Sequence changes in a nanobody designed against a Sulfolobaceae DUF1905 protein

The target was a DUF1905 domain-containing protein from Sulfolobaceae, or possibly one domain of it: MGLIEDLQRRIIIPEVKITKYSNGTFWIFIPERFKELIPKVAIAKLYIVNDKEEYLEVGEVHIVKANNKNKAVRLPKRLAYKWEELYSKKIQLILVLEKSF

The starting binder was this nanobody, numbered sequentially like the target: EVQLQASGGGFVQPGGSLRLSCAASGSGFRINTIGWFRQAPGKEREFVSAIGGLPDYKSYYADSVKGRFTISRDNSKNTVYLQMNSLRAEDTATYYCAPIPYGLRLDEYDYWGQGTQVTVSS

Folding the sequences together gives this model.
């Protein structure tokens, strides 16, 4: 018990980049091919993994609809210094779904 | 992509112990869930144990092996281990290790590679 449920809640997105906007916010847009794995609106624990497989525990994030094709996560402002460092680099995501709406 | 090689099988008497190794090469070892499966002659392949990747490395066991088998991983050696204690005749099988990708049904997984034989007999 537990493995199947955990596999259904744990989503690995192997290649994304952080998008920086001029208003100082940072976002990750989830590729369309993963759209069907995620409920319309969800709460998840987010982990970001670099190319050395070192990871950052980001904590609780909200997965929201960005447009008809994509979902997105707004990254917390409290870690903006880290997003400035990671911005434009290829990263991996681990999303552990906690709740959906 | 991660490539996996199982080893460490052998012959053992009932009640004995063996430790299987699943050595990884390539990339993605730490993020992948790695599972052990076994198949006895004339039977379907069955799940034995798994250990998750980042972030928590959670362990999972089939009911038939809980309390007797322990899965672990050594990220510095890119290796997953299956410690098998209190072995029984019904544990006799070829053991395989494989990555468990998200969303893939286990009955559709078709590339198992070489396994390692475990034989438990008096």
């Amino acid at each position: 018990m537990g493995l199947i449920e955990d596999l259904q809640r744990r989503i690995i997105i192997p290649e994304v980049k952080i998008t920086k906007y001029s208003n100082g916010t940072f976002w990750i847009f989830i590729p369309e091919r993963f759209k069907e794995l995620i409920p319309k609106v969800a709460i998840a624990k987010l982990y970001i993994v670099n190319d050395k497989e070192e990871y950052l525990e980001v904590g609780e994030v909200h997965i929201v609809k960005a447009n008809n094709k994509n979902k997105a996560v707004r990254l917390p402002k409290r870690l903006a210094y880290k997003w400035e460092e990671l911005y434009s680099k290829k990263i991996q995501l681990i999303l552990v779904l906690e709740k959906s709406f | 992509e991660v490539q996996l090689q199982a080893s460490g099988g052998g012959f053992v008497q009932p009640g004995g112990s063996l430790r299987l190794s699943c050595a990884a090469s390539g990339s993605g070892f730490r993020i992948n869930t790695i599972g052990w499966f076994r198949q006895a002659p004339g039977k379907e392949r069955e799940f034995v144990s798994a250990i998750g990747g980042l972030p928590d490395y959670k362990s999972y066991y089939a009911d038939s092996v809980k309390g007797r088998f322990t899965i672990s991983r050594d990220n510095s050696k890119n290796t997953v281990y299956l410690q098998m204690n209190s072995l029984r005749a019904e544990d006799t099988a070829t053991y395989y290790c494989a990555p468990i990708p998200y969303g893939l049904r286990l009955d559709e997984y078709d590339y198992w590679g070489q396994g390692t034989q475990v034989t438990v007999s008096s």

All structures and effects on binding described here were computed rather than measured, and however reasonable they seem, they remain predictions.

The first candidate carried p.Arg30Tyr + p.Leu54Asp. In the binder, Arg30 of CDR1 had hydrogen-bonded to target Glu53, while Leu54 of CDR2 had rested against target Val49 and Tyr55 and made a backbone hydrogen bond to target Arg10. Predicted affinity decreased, and the starting design remained the current lead. No reliable binding arrangement emerged, but a carboxylate beside nonpolar side chains may have been costly.

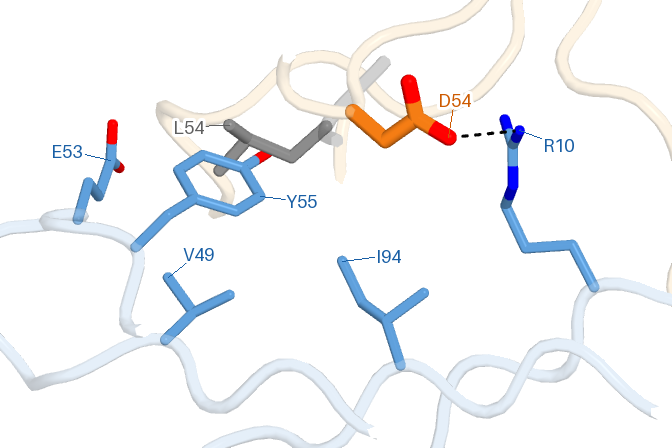
The p.Leu54Asp change near target Arg10, Val49 and Tyr55, with the old side chain gray, the new one orange and target residues blue. These views use one predicted model apiece and draw its polar contacts as dashes; the text follows the consensus of the predictions, so the two can differ.

Candidate 2 combined p.Ala50Val + p.Pro55Lys in CDR2, where the alanine had touched target Leu3 and the proline target Tyr47. The pair was predicted to diminish binding and was dropped. Its contacts were uncertain, though a flexible, charged lysine may have replaced proline poorly against an aromatic ring.

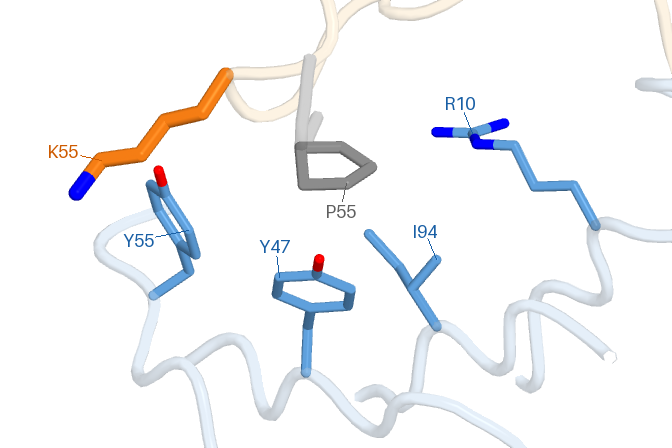
The p.Pro55Lys change, overlaid on the earlier pose, near target Tyr47 and Tyr55.

Candidate 3, p.Ala50Gly + p.Pro55Arg + p.Tyr102Ser, altered the same two positions and CDR3 Tyr102, which had contacted target Leu7, Gln8, Arg10, Ile11 and Leu37. Predicted binding was weaker, and the changes were discarded. The complex could not be modelled reliably; the smaller residues at binder positions 50 and 102 may have given up useful packing.

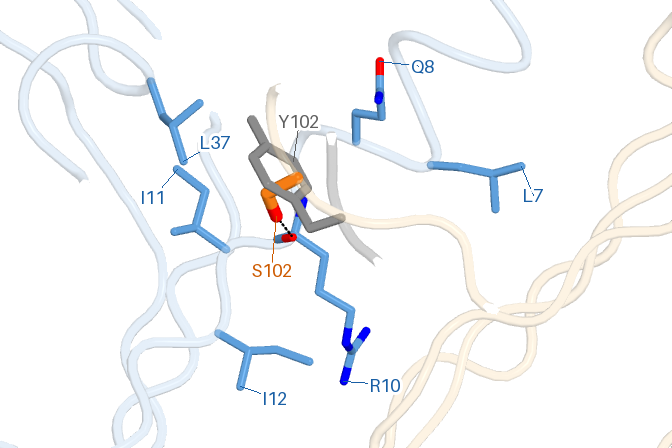
The p.Tyr102Ser change among target Leu7, Gln8, Ile11 and Leu37.

Candidate 4 made the single change p.Leu54Ile, at the CDR2 residue lying against target Val49 and Tyr55. Predicted affinity increased, making this the current lead. The isoleucine kept the backbone bond to target Arg10 and the contact with Tyr55, and met target Ile94 in place of Val49. Its branching probably suited this nonpolar patch, outweighing the loss of a hydrogen bond from binder Arg30 to the target Glu53 backbone.

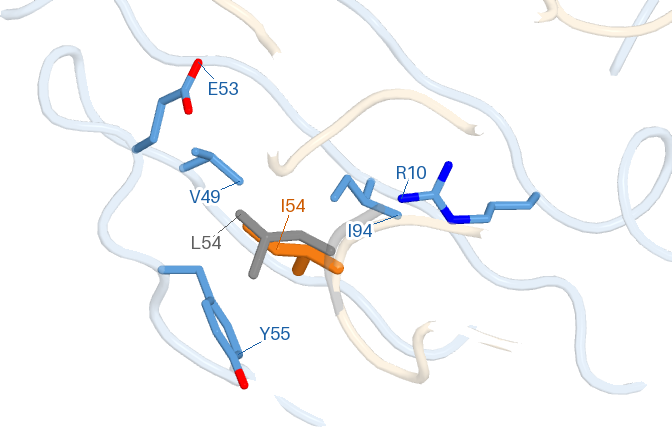
The p.Leu54Ile change beside target Val49, Tyr55 and Ile94.

In candidate 5, p.Arg30His + p.Pro55Lys replaced the binder's partners for target Glu53 and Tyr47, respectively. This was expected to reduce affinity greatly and was not kept. No dependable structure resulted. Histidine, shorter than arginine and mostly neutral, may have served the glutamate poorly, although the proline was lost as well.

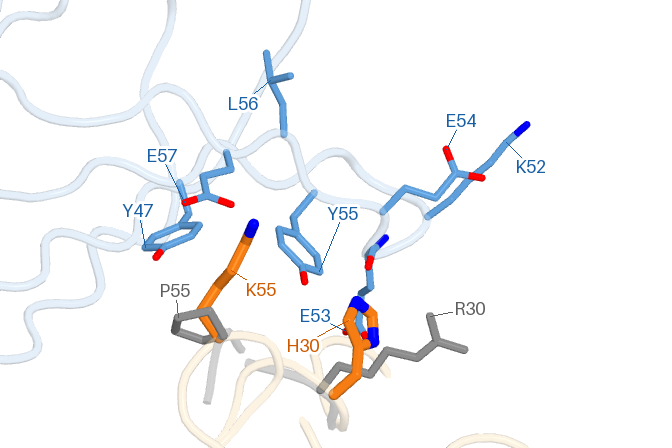
The p.Arg30His + p.Pro55Lys changes, overlaid on the earlier pose, near target Tyr47, Glu53 and Tyr55.

Candidate 6 introduced p.Gly28Arg + p.Ala50Trp. The CDR1 glycine had bonded through its backbone to target Glu53, and the alanine had sat against target Leu3. Predicted affinity decreased, so the current lead stood. The binder's placement was uncertain, and tryptophan may simply have been too bulky for the alanine's space.

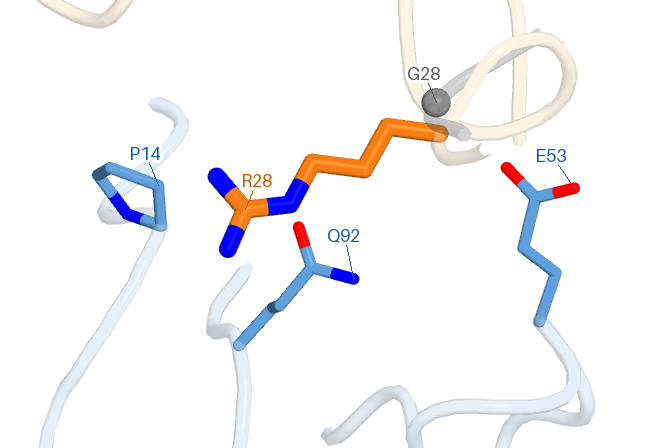
The p.Gly28Arg change near target Pro14, Glu53 and Gln92.

Candidate 7 was p.Arg30Tyr + p.Lys58Thr. The arginine had engaged target Glu53, while the CDR2 lysine had formed a salt bridge with target Asp6 and a hydrogen bond to the target Met1 backbone. Predicted binding was weaker, and neither change was retained. New contacts could not be assigned, but removing positive charges near acidic target residues was a plausible cause.

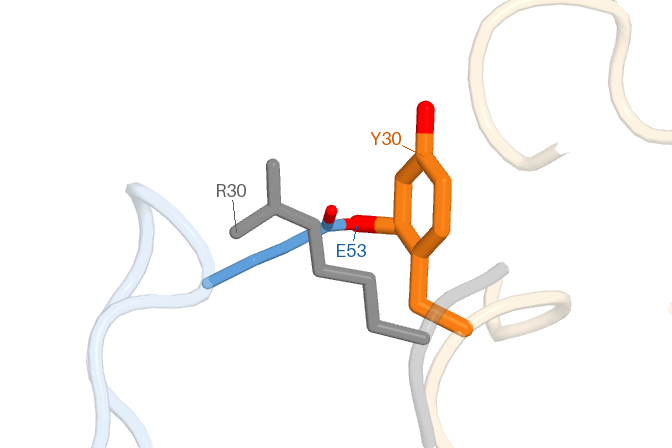
The p.Arg30Tyr change beside target Glu53.

Candidate 8, p.Ile31Ala + p.Lys58Glu, replaced that lysine together with CDR1 Ile31, which had lain against target Ile12, Val49, Gln92 and Ile94. The combination was predicted to diminish binding and was set aside. With no trustworthy model of the complex, lost packing and repulsion from target Asp6 both remained possible explanations.

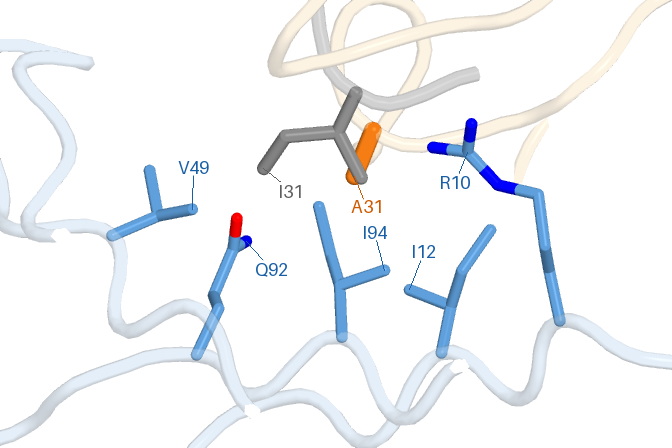
The p.Ile31Ala change among target Ile12, Val49, Gln92 and Ile94.

Candidate 9 altered CDR3 with p.Tyr102Arg + p.Gly103Asn. The tyrosine had spread across target Leu7, Gln8, Arg10, Ile11 and Leu37, whereas the glycine had only grazed Leu7. Predicted affinity increased greatly, and this became the current lead. Binder Arg102 touched target Gln8 and Leu37 and kept the tyrosine's hydrogen bond to the Gln8 backbone. Binder Asn103 made no lasting contact, and binder Ile54 now reached target Val49. These contacts did not readily explain so large a gain.

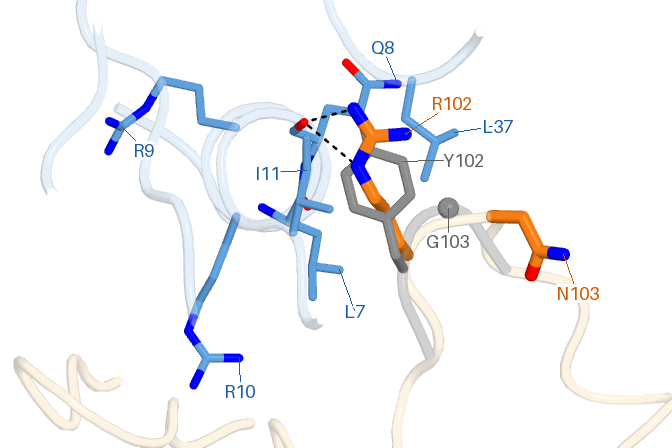
The p.Tyr102Arg + p.Gly103Asn changes near target Leu7, Gln8 and Leu37.

Candidate 10 restored two starting residues through p.Ile54Leu + p.Arg102Tyr. The isoleucine had contacted target Val49, Tyr55 and Ile94, and the arginine target Gln8 and Leu37. Predicted binding was much weaker, and the reversal was rejected. The leucine leaned only on target Tyr55, while the tyrosine met target Phe34 and Leu37 without bonding to Gln8. Since binder Asn103 was still present, it seemed insufficient alone to sustain the earlier gains.

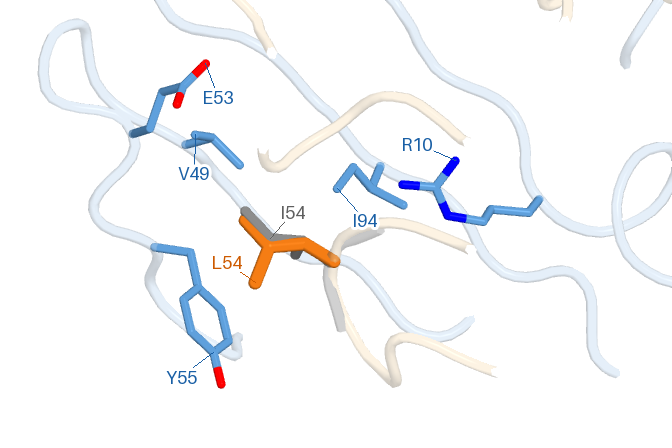
The p.Ile54Leu change beside target Val49, Tyr55 and Ile94.

Candidate 11 carried p.Ser27Thr, at a CDR1 position that had just brushed target Glu53. Predicted affinity was essentially unchanged, and serine stayed. Threonine made the same marginal contact, suggesting that its extra methyl group had little to engage.

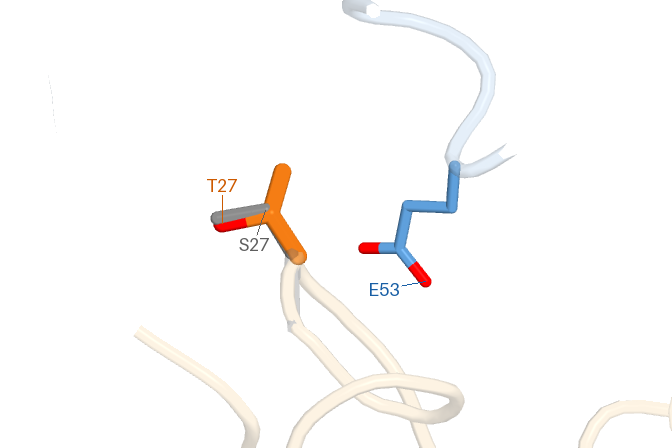
The p.Ser27Thr change near target Glu53.

Candidate 12 combined p.Ile31Asn + p.Pro101Arg + p.Asn103Gly. The isoleucine had rested on target Ile12 and Val49; in CDR3, the proline had skimmed target Leu7 and the asparagine had lacked a steady partner. The set was expected to enhance affinity and became the current lead. In a shifted pose, binder Asn31 kept the backbone bond to target Arg10, touched target Ile12 and Ile94, and hydrogen-bonded to target Gln92. Binder Arg101 and Gly103 made only glancing contacts.

Elsewhere, binder Arg30 gained a salt bridge to target Glu53, and binder Asn32 and Phe37 reached target Ile12 and Ile4, respectively. Binder Gly28 lost its hydrogen bond, and binder Thr33 and Ala50 lost their packing. The new polar pairings may have helped, but no single change could be credited.

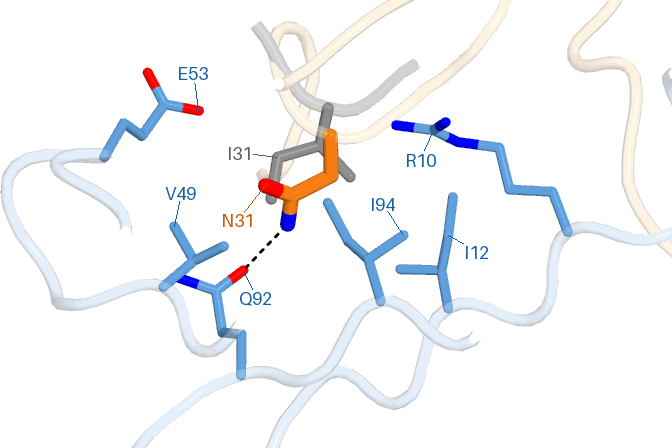
The p.Ile31Asn change among target Arg10, Ile12, Gln92 and Ile94.

Candidate 13 was p.Gly53Ala + p.Arg102Asn. The CDR2 glycine had lightly touched target Arg10. The arginine by now had backbone-to-backbone bonds with target Gln8 and Arg10, lay against target Ile11, Leu37 and Leu97, and hydrogen-bonded to the Leu37 backbone. Predicted affinity decreased sharply, leaving the current lead in place. Both new residues made only faint contacts, and the binder moved, gaining a salt bridge to target Asp6 but losing the one to Glu53. Asparagine was probably too short to replace the arginine as an anchor.

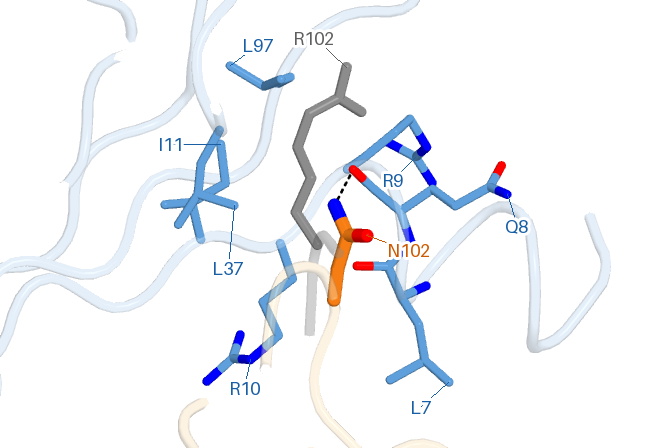
The p.Arg102Asn change near target Gln8, Ile11, Leu37 and Leu97.

In candidate 14, p.Phe29His + p.Ile54Asp replaced a CDR1 residue at the fringe of target Glu53 and the isoleucine covering target Val49, Tyr55 and Ile94. The pair was predicted to diminish binding greatly and was dropped. No convincing complex was obtained; as in the first candidate, aspartate may have been ill suited to this nonpolar patch.

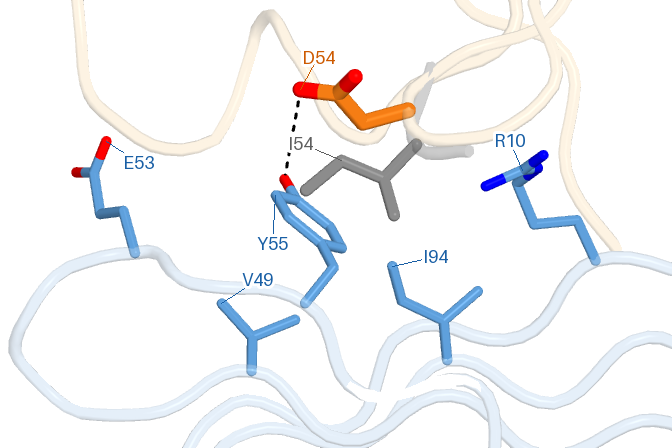
The p.Ile54Asp change beside target Val49, Tyr55 and Ile94.

Candidate 15 introduced p.Gly28Arg + p.Gly53Arg. The first glycine had grazed target Glu53 and Gln92, and the second target Arg10. Predicted binding was far weaker, so both glycines stayed. The binding geometry was unresolved, but the arginines may have crowded the loops or, at binder position 53, repelled target Arg10.

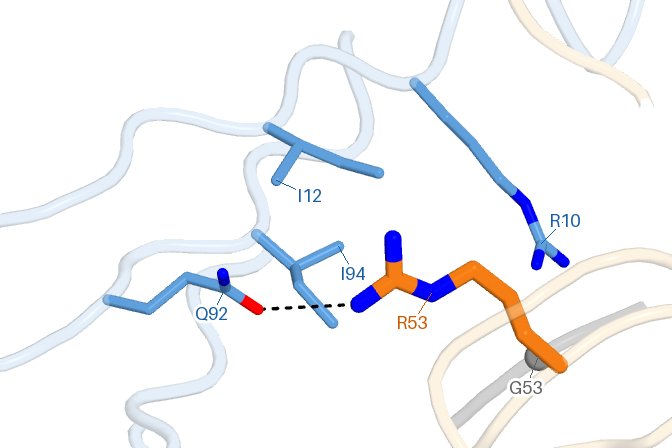
The p.Gly53Arg change near target Arg10, Ile12 and Ile94.

Candidate 16, p.Gly53Glu + p.Gly103Thr, replaced the glycine near target Arg10 and the one skirting target Gln8 and Leu37. It was expected to reduce affinity substantially and was not adopted. Its contacts could not be established. A charge complementary to target Arg10 did not rescue the pair, suggesting that small size or backbone freedom mattered at one or both sites.

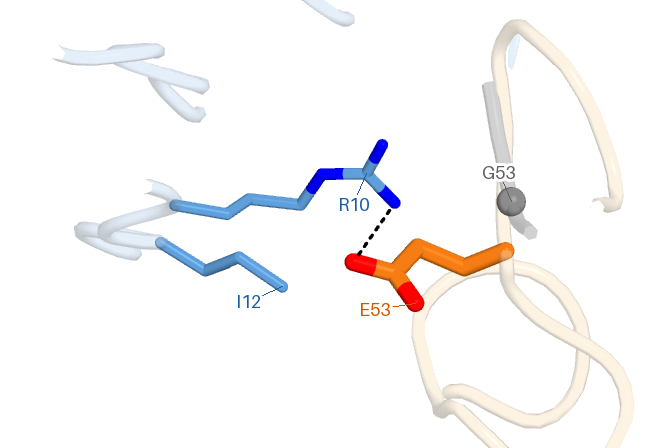
The p.Gly53Glu change near target Arg10 and Ile12.

Candidate 17 carried p.Pro55Tyr + p.Arg102Asp. The proline had sat against target Tyr47 and Tyr55, and the arginine against target Ile11, Leu37 and Leu97. Predicted affinity decreased steeply, and the current lead was kept. The binder could not be placed with confidence, though a short, acidic side chain seemed unlikely to reproduce arginine's reach or hydrogen-bond donation.

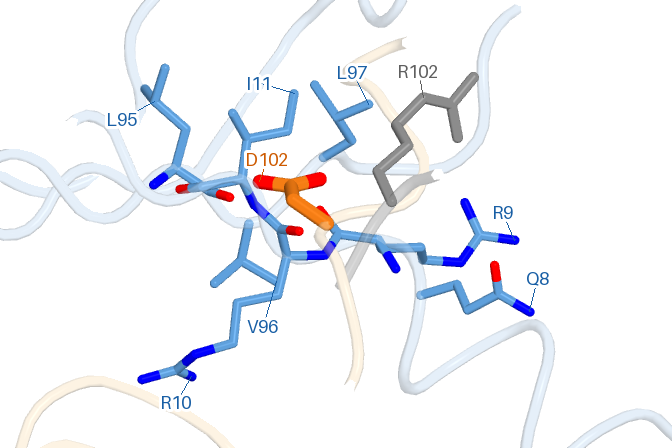
The p.Arg102Asp change, overlaid on the earlier pose, near target Gln8, Arg10, Ile11 and Leu97.

Candidate 18 altered that arginine alone, with its backbone bonds and its reach to target Leu37, through p.Arg102Met. Predicted binding was much weaker, and arginine was retained. Methionine settled on target Leu7 and Gln8 without those hydrogen bonds, and the binder shifted, again trading the salt bridge at target Glu53 for one at Asp6. A long side chain was apparently not enough, which pointed to a role for arginine's polar, charged tip.

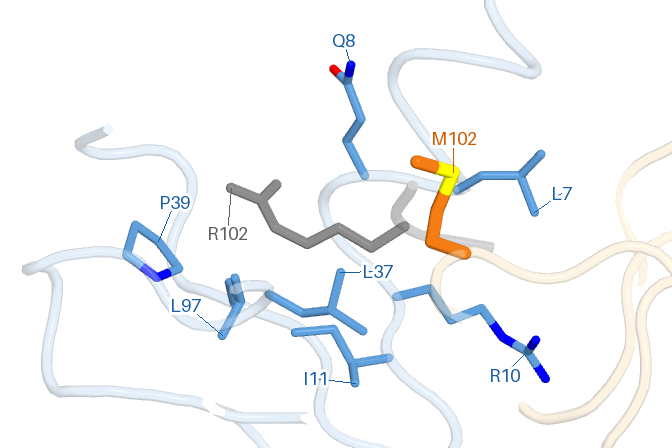
The p.Arg102Met change among target Leu7, Gln8, Leu37 and Leu97.

Candidate 19 combined p.Asn32Tyr + p.Leu104Ile. The CDR1 asparagine had touched target Ile12, and the CDR3 leucine had leaned on target Gln8 and bonded to it through the backbone. The pair was predicted to boost binding and became the current lead. Binder Tyr32 stayed against target Ile12, while binder Ile104 kept the backbone bond but not the packing. An aromatic ring may have covered the target's nonpolar side chain better, although the two changes were not tested separately.

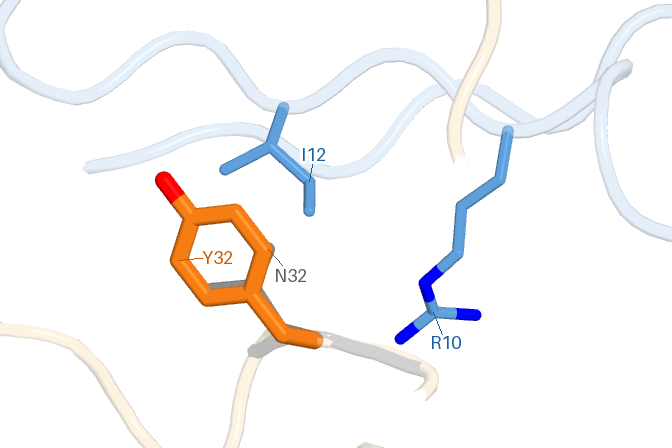
The p.Asn32Tyr change beside target Arg10 and Ile12.

Candidate 19 was the best design overall, with far stronger predicted binding than the start and a confidently modelled interface. It carried p.Ile31Asn + p.Asn32Tyr + p.Leu54Ile + p.Pro101Arg + p.Tyr102Arg + p.Leu104Ile.

Its sequence was: EVQLQASGGGFVQPGGSLRLSCAASGSGFRNYTIGWFRQAPGKEREFVSAIGGIPDYKSYYADSVKGRFTISRDNSKNTVYLQMNSLRAEDTATYYCAPIRRGIRLDEYDYWGQGTQVTVSS

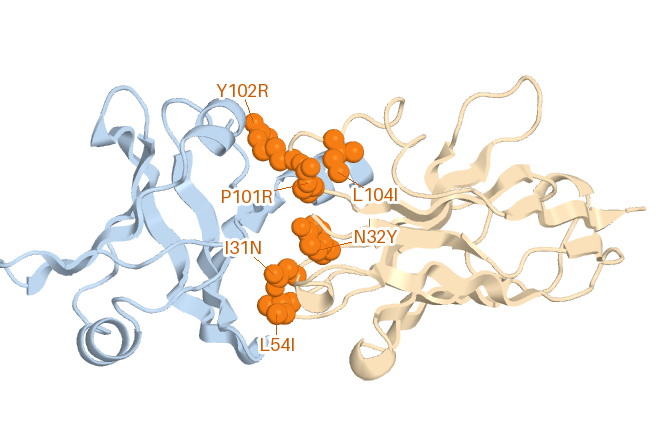
The whole final complex, with the target pale blue, the binder pale orange and side chains that differ from the start as orange spheres.

Against this target, the predictions most clearly favored two binder residues tested by single changes. One was arginine at 102, pairing with the target backbone at Gln8 and Arg10 and reaching Ile11, Leu37 and Leu97. The other was isoleucine at 54, on the patch formed by target Val49, Tyr55 and Ile94. Combined changes gave less direct support to binder Arg30 opposite target Glu53, a hydrogen-bonding asparagine at 31 near target Gln92, an aromatic ring at 32 on target Ile12, and proline at 55 against target Tyr47 and Tyr55. Binder Phe37, Phe47, Tyr60 and Ile100, never varied, covered target Leu3, Ile4 and Leu7, while binder residues 101 and 104 made backbone bonds to target Gln8.

The predictions disfavored methionine in place of binder Arg102. They also went against combinations that, in the binder, put a short side chain at 102, aspartate at 54 or anything larger than glycine at 53, or that replaced Arg30, Ala50, Pro55 or Lys58.